The target was a reactive intermediate/imine deaminase from Actinomycetes.

Target sequence: MISLETFGRTIAPPVNPYSHAARRGRILAVAGQVGIDPRTEEMVPGGADAQAERALLNMQAVLTEADASFEDVIMMRIYLADLADFAAVNKVYTQFFREPFPARTTVGVQLPGDLLVELDALAVLGV

Starting antibody Fv, with VH and VL each numbered sequentially: VH: QVQLVESGGGLVKPGGSLRLSCAASGFTFSKVYMNWVRQAPGKGLEWVGRINSKLRGYTTDHAAPVKGRFAISRDDSENTLYLQMNSLKTEDTAVYYCTTIVVSYEGGTYVQHYVWGQGTMVTVSS VL: DIQMTQSPSSLSASVGDRVTITCRAGQSVLYSLNWYQQKPGKAPKLLIYAADDLQSGVPSRFSGSGSGTDFTLTISSLQREDFATYYCQQIASLWSFGGGTKVEIK

Predicted structure:
Amino acid sequence: MISLETFGRTIAPPVNPYSHAARRGRILAVAGQVGIDPRTEEMVPGGADAQAERALLNMQAVLTEADASFEDVIMMRIYLADLADFAAVNKVYTQFFREPFPARTTVGVQLPGDLLVELDALAVLGV
Amino acid sequence: QVQLVESGGGLVKPGGSLRLSCAASGFTFSKVYMNWVRQAPGKGLEWVGRINSKLRGYTTDHAAPVKGRFAISRDDSENTLYLQMNSLKTEDTAVYYCTTIVVSYEGGTYVQHYVWGQGTMVTVSS
Amino acid sequence: DIQMTQSPSSLSASVGDRVTITCRAGQSVLYSLNWYQQKPGKAPKLLIYAADDLQSGVPSRFSGSGSGTDFTLTISSLQREDFATYYCQQIASLWSFGGGTKVEIK
């Protein structure tokens, strides 16, 4: 059995029982990332698109720590506090992904506090 | 068919009160946040406030000129948005619109619809 | 509150003219910028969302550009039905609108 490696040292450590990312073999799972700046530990100003940009930058940092990139991602999940933010978040998303796109699910859900967006990812590393 | 219809406008004296209603149909009202926007005669559009959806806890936000005088509420069982206007001033004279963004699943993807009512006129004058 | 500065406040143009309207946000709104058309006695009608995405049913002569703080609405060849007032709107935070641009027939 291959050991579970964990990642996320470049963003604020979780206060609950999870890792920002975990890998076993070639499978890397990235836990939900949100629009909190890891340097200040505060929600970025602006709306859902600003939070999505910050969340994707946080995800990028975690992927990089695991020697991965968005090109390794096969599944993205986007959680929106309000589906009215879909177009704005989608516009920011296209700044981080280009064809061929990974699979994706987007849903409206309750998010805590002032969170407007959360994203997670599943990646497959190497060839 | 997605629709918003305002009502309750009229003539009121300064210092008076008035309650506007916005009837919604054709979408799941409880899932969307709602906005009030006003337009004084011959002037531009001005955001007045919003009330969040049920899932977001019905929290409200108001523009500075109306904060403490206006209150936004909703009744999801009646598909109705309200604007309670108190301590009215002549500068509150405007057409009041309710408006929102409705997202539906169409043709295999999410499609957004920006929805506006026709407006209701509020005149505040001695 | 994000201040939106729209210019010009009015312009006169002829059918067939290219019309350009600008909108500046007091702080970055990224791509969360809409453009509306409003005719007298009517509610505003959405033309462009997310800075440059054309709303379904809007003629392709309308286009948007920009990101961050500076945005432009362009009408490539003005038609008679395009004489109206145009507004930008940011939705990055609590909504705000530009002051409007009235496009009049020359």

All structures and binding effects described here were computed, and none has been tested by experiment.

The first variant carried VH Y110F in CDR-H3, where the tyrosine packed against target F86 and T106 and hydrogen-bonded to the T106 backbone. Predicted affinity was essentially unchanged, so the starting design remained the reference, the design to beat. Phenylalanine lost the hydrogen bond but kept the packing, suggesting that the ring mattered more than its hydroxyl.

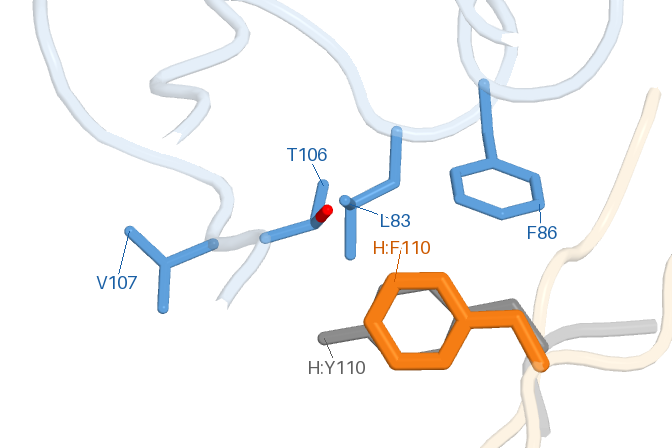
VH Y110F near target F86 and T106, with the old side chain gray, the new one orange and target residues blue. In every panel, a dashed line is a polar contact in that particular model; the discussion ignores those that don't recur across predictions.

VL Y31D replaced a CDR-L1 tyrosine that lay against K91 and Q95 on a target helix. This variant was predicted to bind far more weakly, and no reliable pose emerged. Although aspartate could in principle pair with K91, it probably gave up too much packing surface.

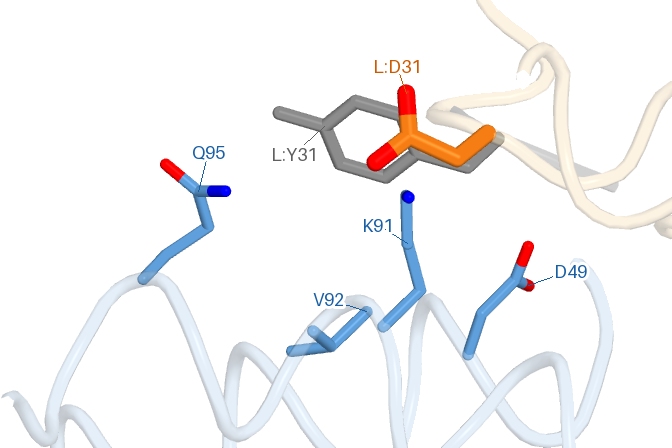
VL Y31D with target D49, K91, V92 and Q95.

In CDR-L2, VL D52F changed an aspartate that formed a salt bridge with target K91. Predicted affinity decreased sharply. The complex could not be modeled with confidence, but a bulky, uncharged ring was likely a poor partner for the lysine's charge.

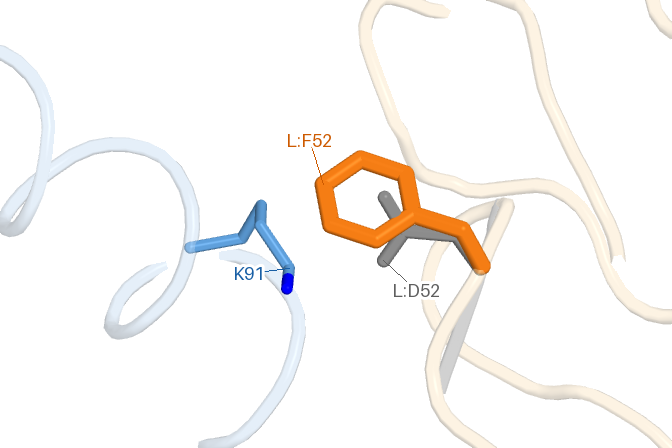
VL D52F beside target K91.

VH V103W altered a CDR-H3 valine that rested on target L83. The antibody was predicted to bind much worse and had no dependable placement. Both side chains are hydrophobic, so the likely problem was fitting the much larger tryptophan against the helix.

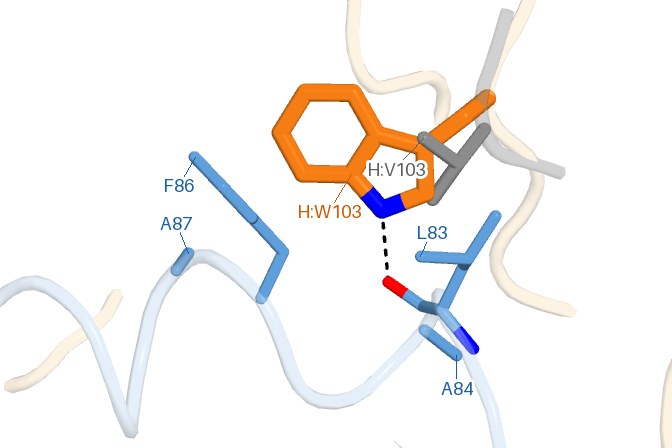
VH V103W with target L83, A84, F86 and A87.

VL S32R replaced a CDR-L1 serine that hydrogen-bonded to target D49 through both backbone and side chain. A large decrease in predicted affinity followed, with the pose left uncertain. Arginine complements aspartate in charge, but its length probably did not suit a spot where a short hydroxyl already reached its partner.

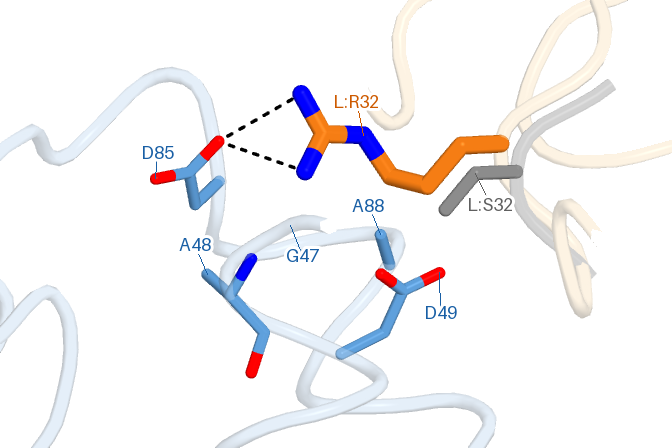
VL S32R with target G47, D49 and A88.

VL A50F changed a CDR-L2 alanine that packed against target K91. The variant was predicted to bind far worse, again without a trustworthy pose. The ring may have crowded the helix where VL D52 and D53 met that lysine.

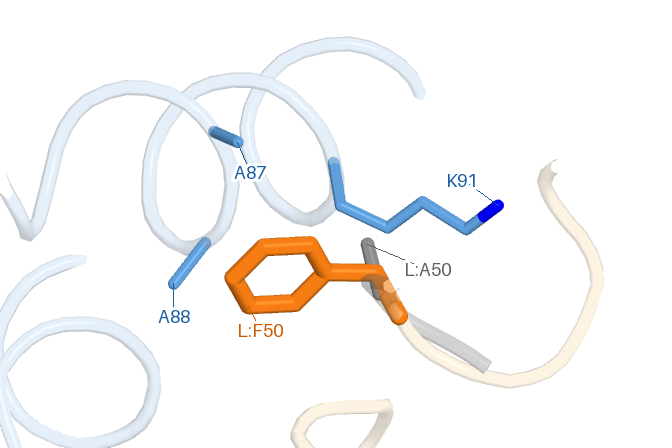
VL A50F with target A87, A88 and K91.

In CDR-H2, VH L55F replaced a leucine lying against target V109 and Q110. Predicted affinity held about level, and the reference stayed the same. Phenylalanine only grazed Q110, which suggested that the leucine's packing had contributed little.

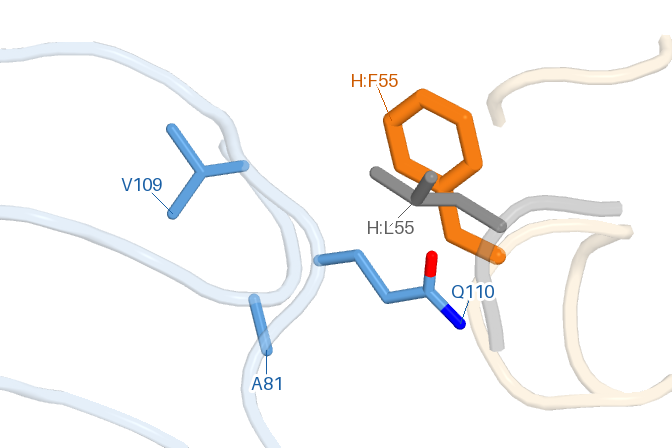
VH L55F with target A81, V109 and Q110.

VL S93K changed a CDR-L3 serine that had no consistent contact with the target. The variant was predicted to bind more tightly and became the reference. Lysine packed against G46, in the target loop where neighboring VL A92 already made a backbone hydrogen bond with G47. Its longer side chain probably helped by reaching unused surface, since no new salt bridge appeared.

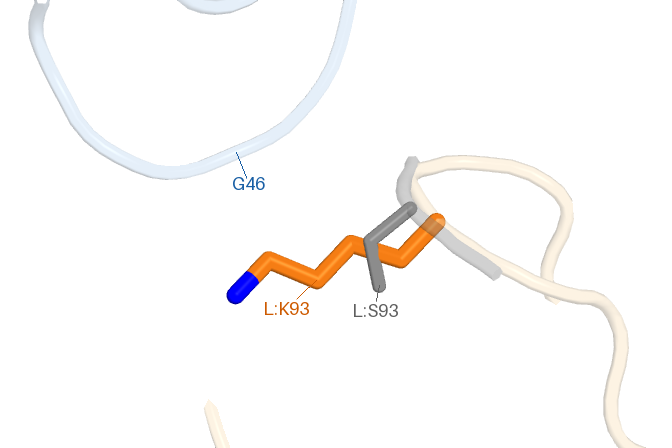
VL S93K beside target G46.

On that background, VH K31E reversed the charge of a CDR-H1 residue with no lasting target contact. Predicted affinity hardly moved, and the mutation was not kept. Glutamate just brushed target D82, while VH Y110 gained contact with target L83. The position seemed too peripheral for its charge to matter much.

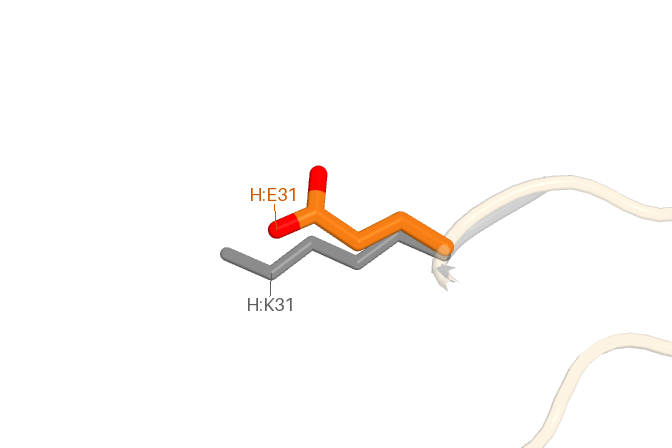
VH K31E, with no target residue close enough to be drawn.

VH Q112P replaced a CDR-H3 glutamine that made only glancing contact with target A87. Predicted affinity increased, and VL S93K + VH Q112P became the reference. Proline had no steady target contact, but the interface shifted elsewhere. VH R56 gained a hydrogen bond to the target L115 backbone, VH Y110 packed against L83 and VL A50 against A87, while VH Y33 lost contact with A84. Proline restricts backbone motion, so it may have acted indirectly by favoring a better-fitting loop shape.

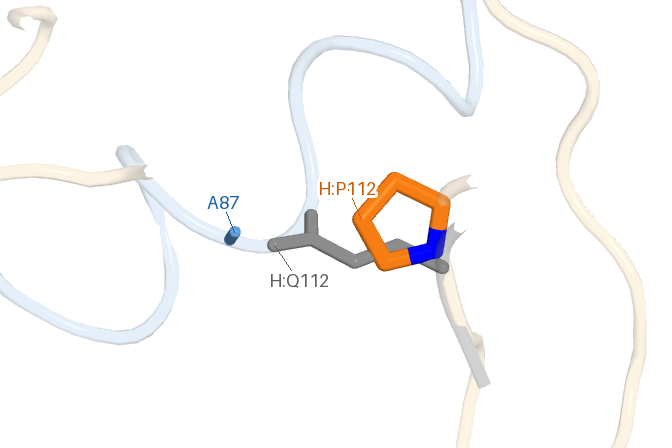
VH Q112P near target A87.

VH Y33M changed a CDR-H1 tyrosine that now packed against target D82. The variant was predicted to bind about as well as the reference and was set aside. Methionine made only slight contact with D82, implying that aromatic packing against this acidic loop residue was dispensable.

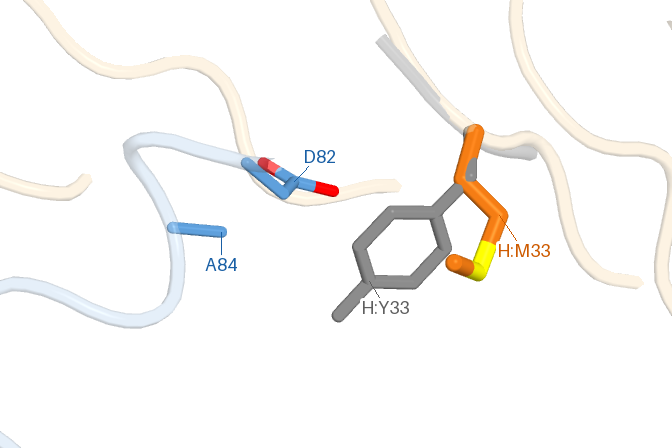
VH Y33M with target D82 and A84.

VH L55T revisited the CDR-H2 leucine, which in this reference only skimmed target Q110. There was no appreciable change in predicted affinity, and leucine was retained. Threonine packed against Q110, and VL Y31 gained a hydrogen bond to target Q95, but these additions apparently counted for little.

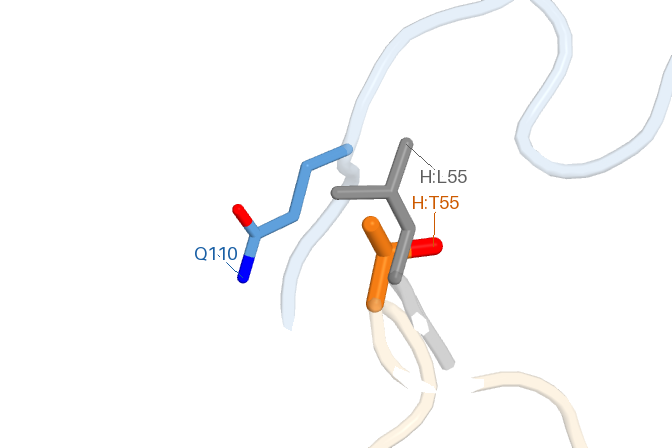
VH L55T beside target Q110.

VH Y110I replaced the tyrosine that by now packed against target L83, F86 and T106 and still hydrogen-bonded to the T106 backbone. This variant was predicted to bind more weakly. Isoleucine kept only the F86 contact, and VH R56 lost its hydrogen bond to target L115. Given the earlier tolerance of phenylalanine, a broad aromatic ring probably spanned this patch between helix and strand better than a branched aliphatic side chain.

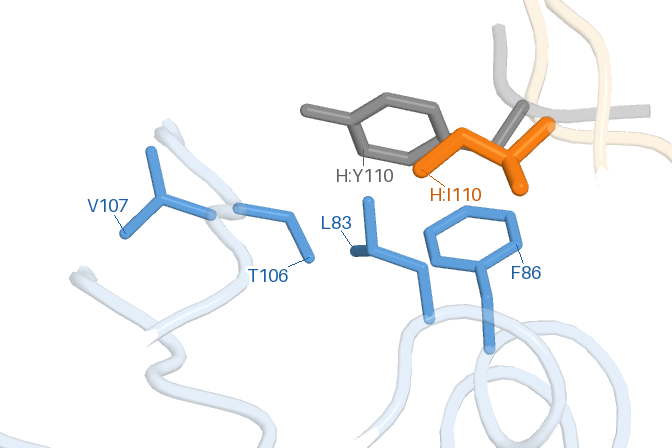
VH Y110I with target L83, F86, T106 and V107.

VL Y31T changed the CDR-L1 tyrosine, which now lay against target K91 and V92 and hydrogen-bonded through its backbone to D49. Predicted affinity decreased steeply, and no convincing pose was found. Neutral threonine thus fared like charged aspartate, pointing to loss of the large ring as the likely common cause.

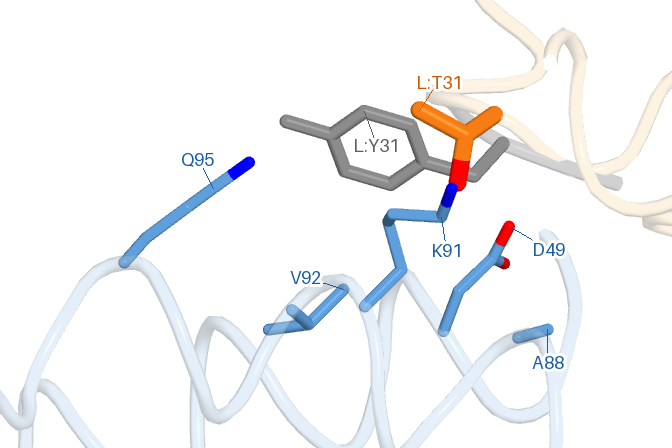
VL Y31T with target D49, K91, V92 and Q95.

VH L55S put serine in place of the leucine that lightly touched target Q110. Predicted affinity stayed much the same, and so did the reference. Serine's contact with Q110 was equally faint. With phenylalanine and threonine also tolerated, neither size nor polarity appeared important here.

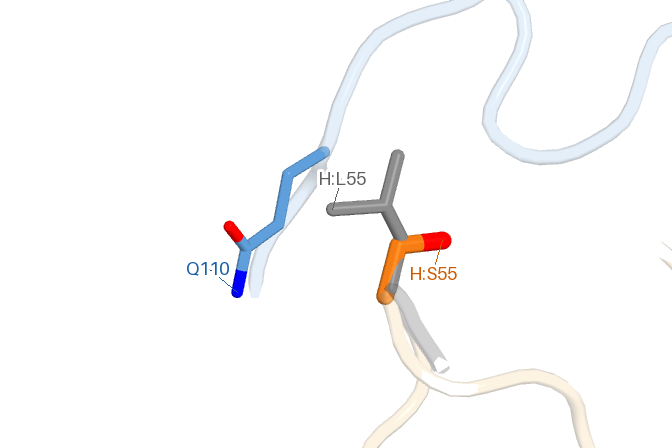
VH L55S beside target Q110.

VH R56P replaced the CDR-H2 arginine that packed against target A81 and hydrogen-bonded to the L115 backbone. The variant was predicted to bind worse. Proline lost both interactions and only grazed Q110, although VL Y31 gained contact with target A88. Proline lacks arginine's reach and hydrogen-bond donors, which probably explained the decrease, though it may also have distorted the loop.

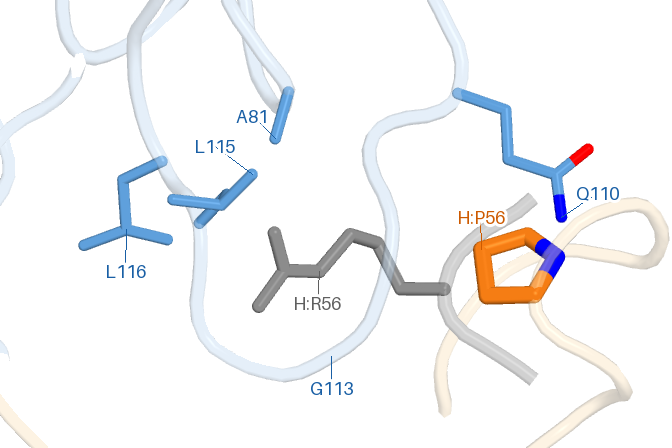
VH R56P with target A81, Q110 and L115.

The best design overall was VL S93K + VH Q112P. It was predicted to bind much more tightly than the starting antibody, with moderate confidence in the modeled interface.

Final sequence: VH: QVQLVESGGGLVKPGGSLRLSCAASGFTFSKVYMNWVRQAPGKGLEWVGRINSKLRGYTTDHAAPVKGRFAISRDDSENTLYLQMNSLKTEDTAVYYCTTIVVSYEGGTYVPHYVWGQGTMVTVSS VL: DIQMTQSPSSLSASVGDRVTITCRAGQSVLYSLNWYQQKPGKAPKLLIYAADDLQSGVPSRFSGSGSGTDFTLTISSLQREDFATYYCQQIAKLWSFGGGTKVEIK

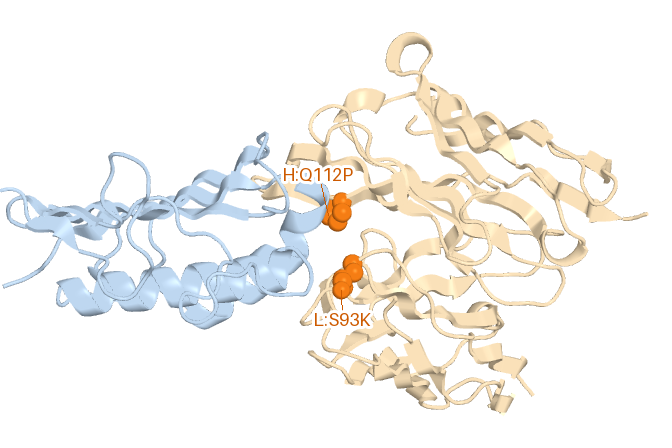
The final complex, with the target pale blue, the binder pale orange and the side chains that differ from the start as orange spheres.

Against this target, the predictions favored a closely fitted VL surface around target D49 and K91. That meant a large aromatic ring at VL 31, a short hydrogen-bonding side chain at VL 32, a small residue at VL 50 and an acid at VL 52. VL D53 also paired with K91 but was never varied. On VH, they favored a compact hydrophobic residue at 103 against target L83 and A84, an aromatic ring at 110 across L83, F86 and T106, and arginine at 56 reaching the L115 backbone. VH 31, 33 and 55 tolerated the mutations tried.

The predicted gains came from positions with little or no initial contact: lysine at VL 93 reached target G46, and proline at VH 112 may have shaped CDR-H3. The predictions argued against adding bulk at VL 32, VL 50 or VH 103, removing the rings at VL 31 or VH 110, giving up the VL 52 salt bridge, or placing proline at VH 56.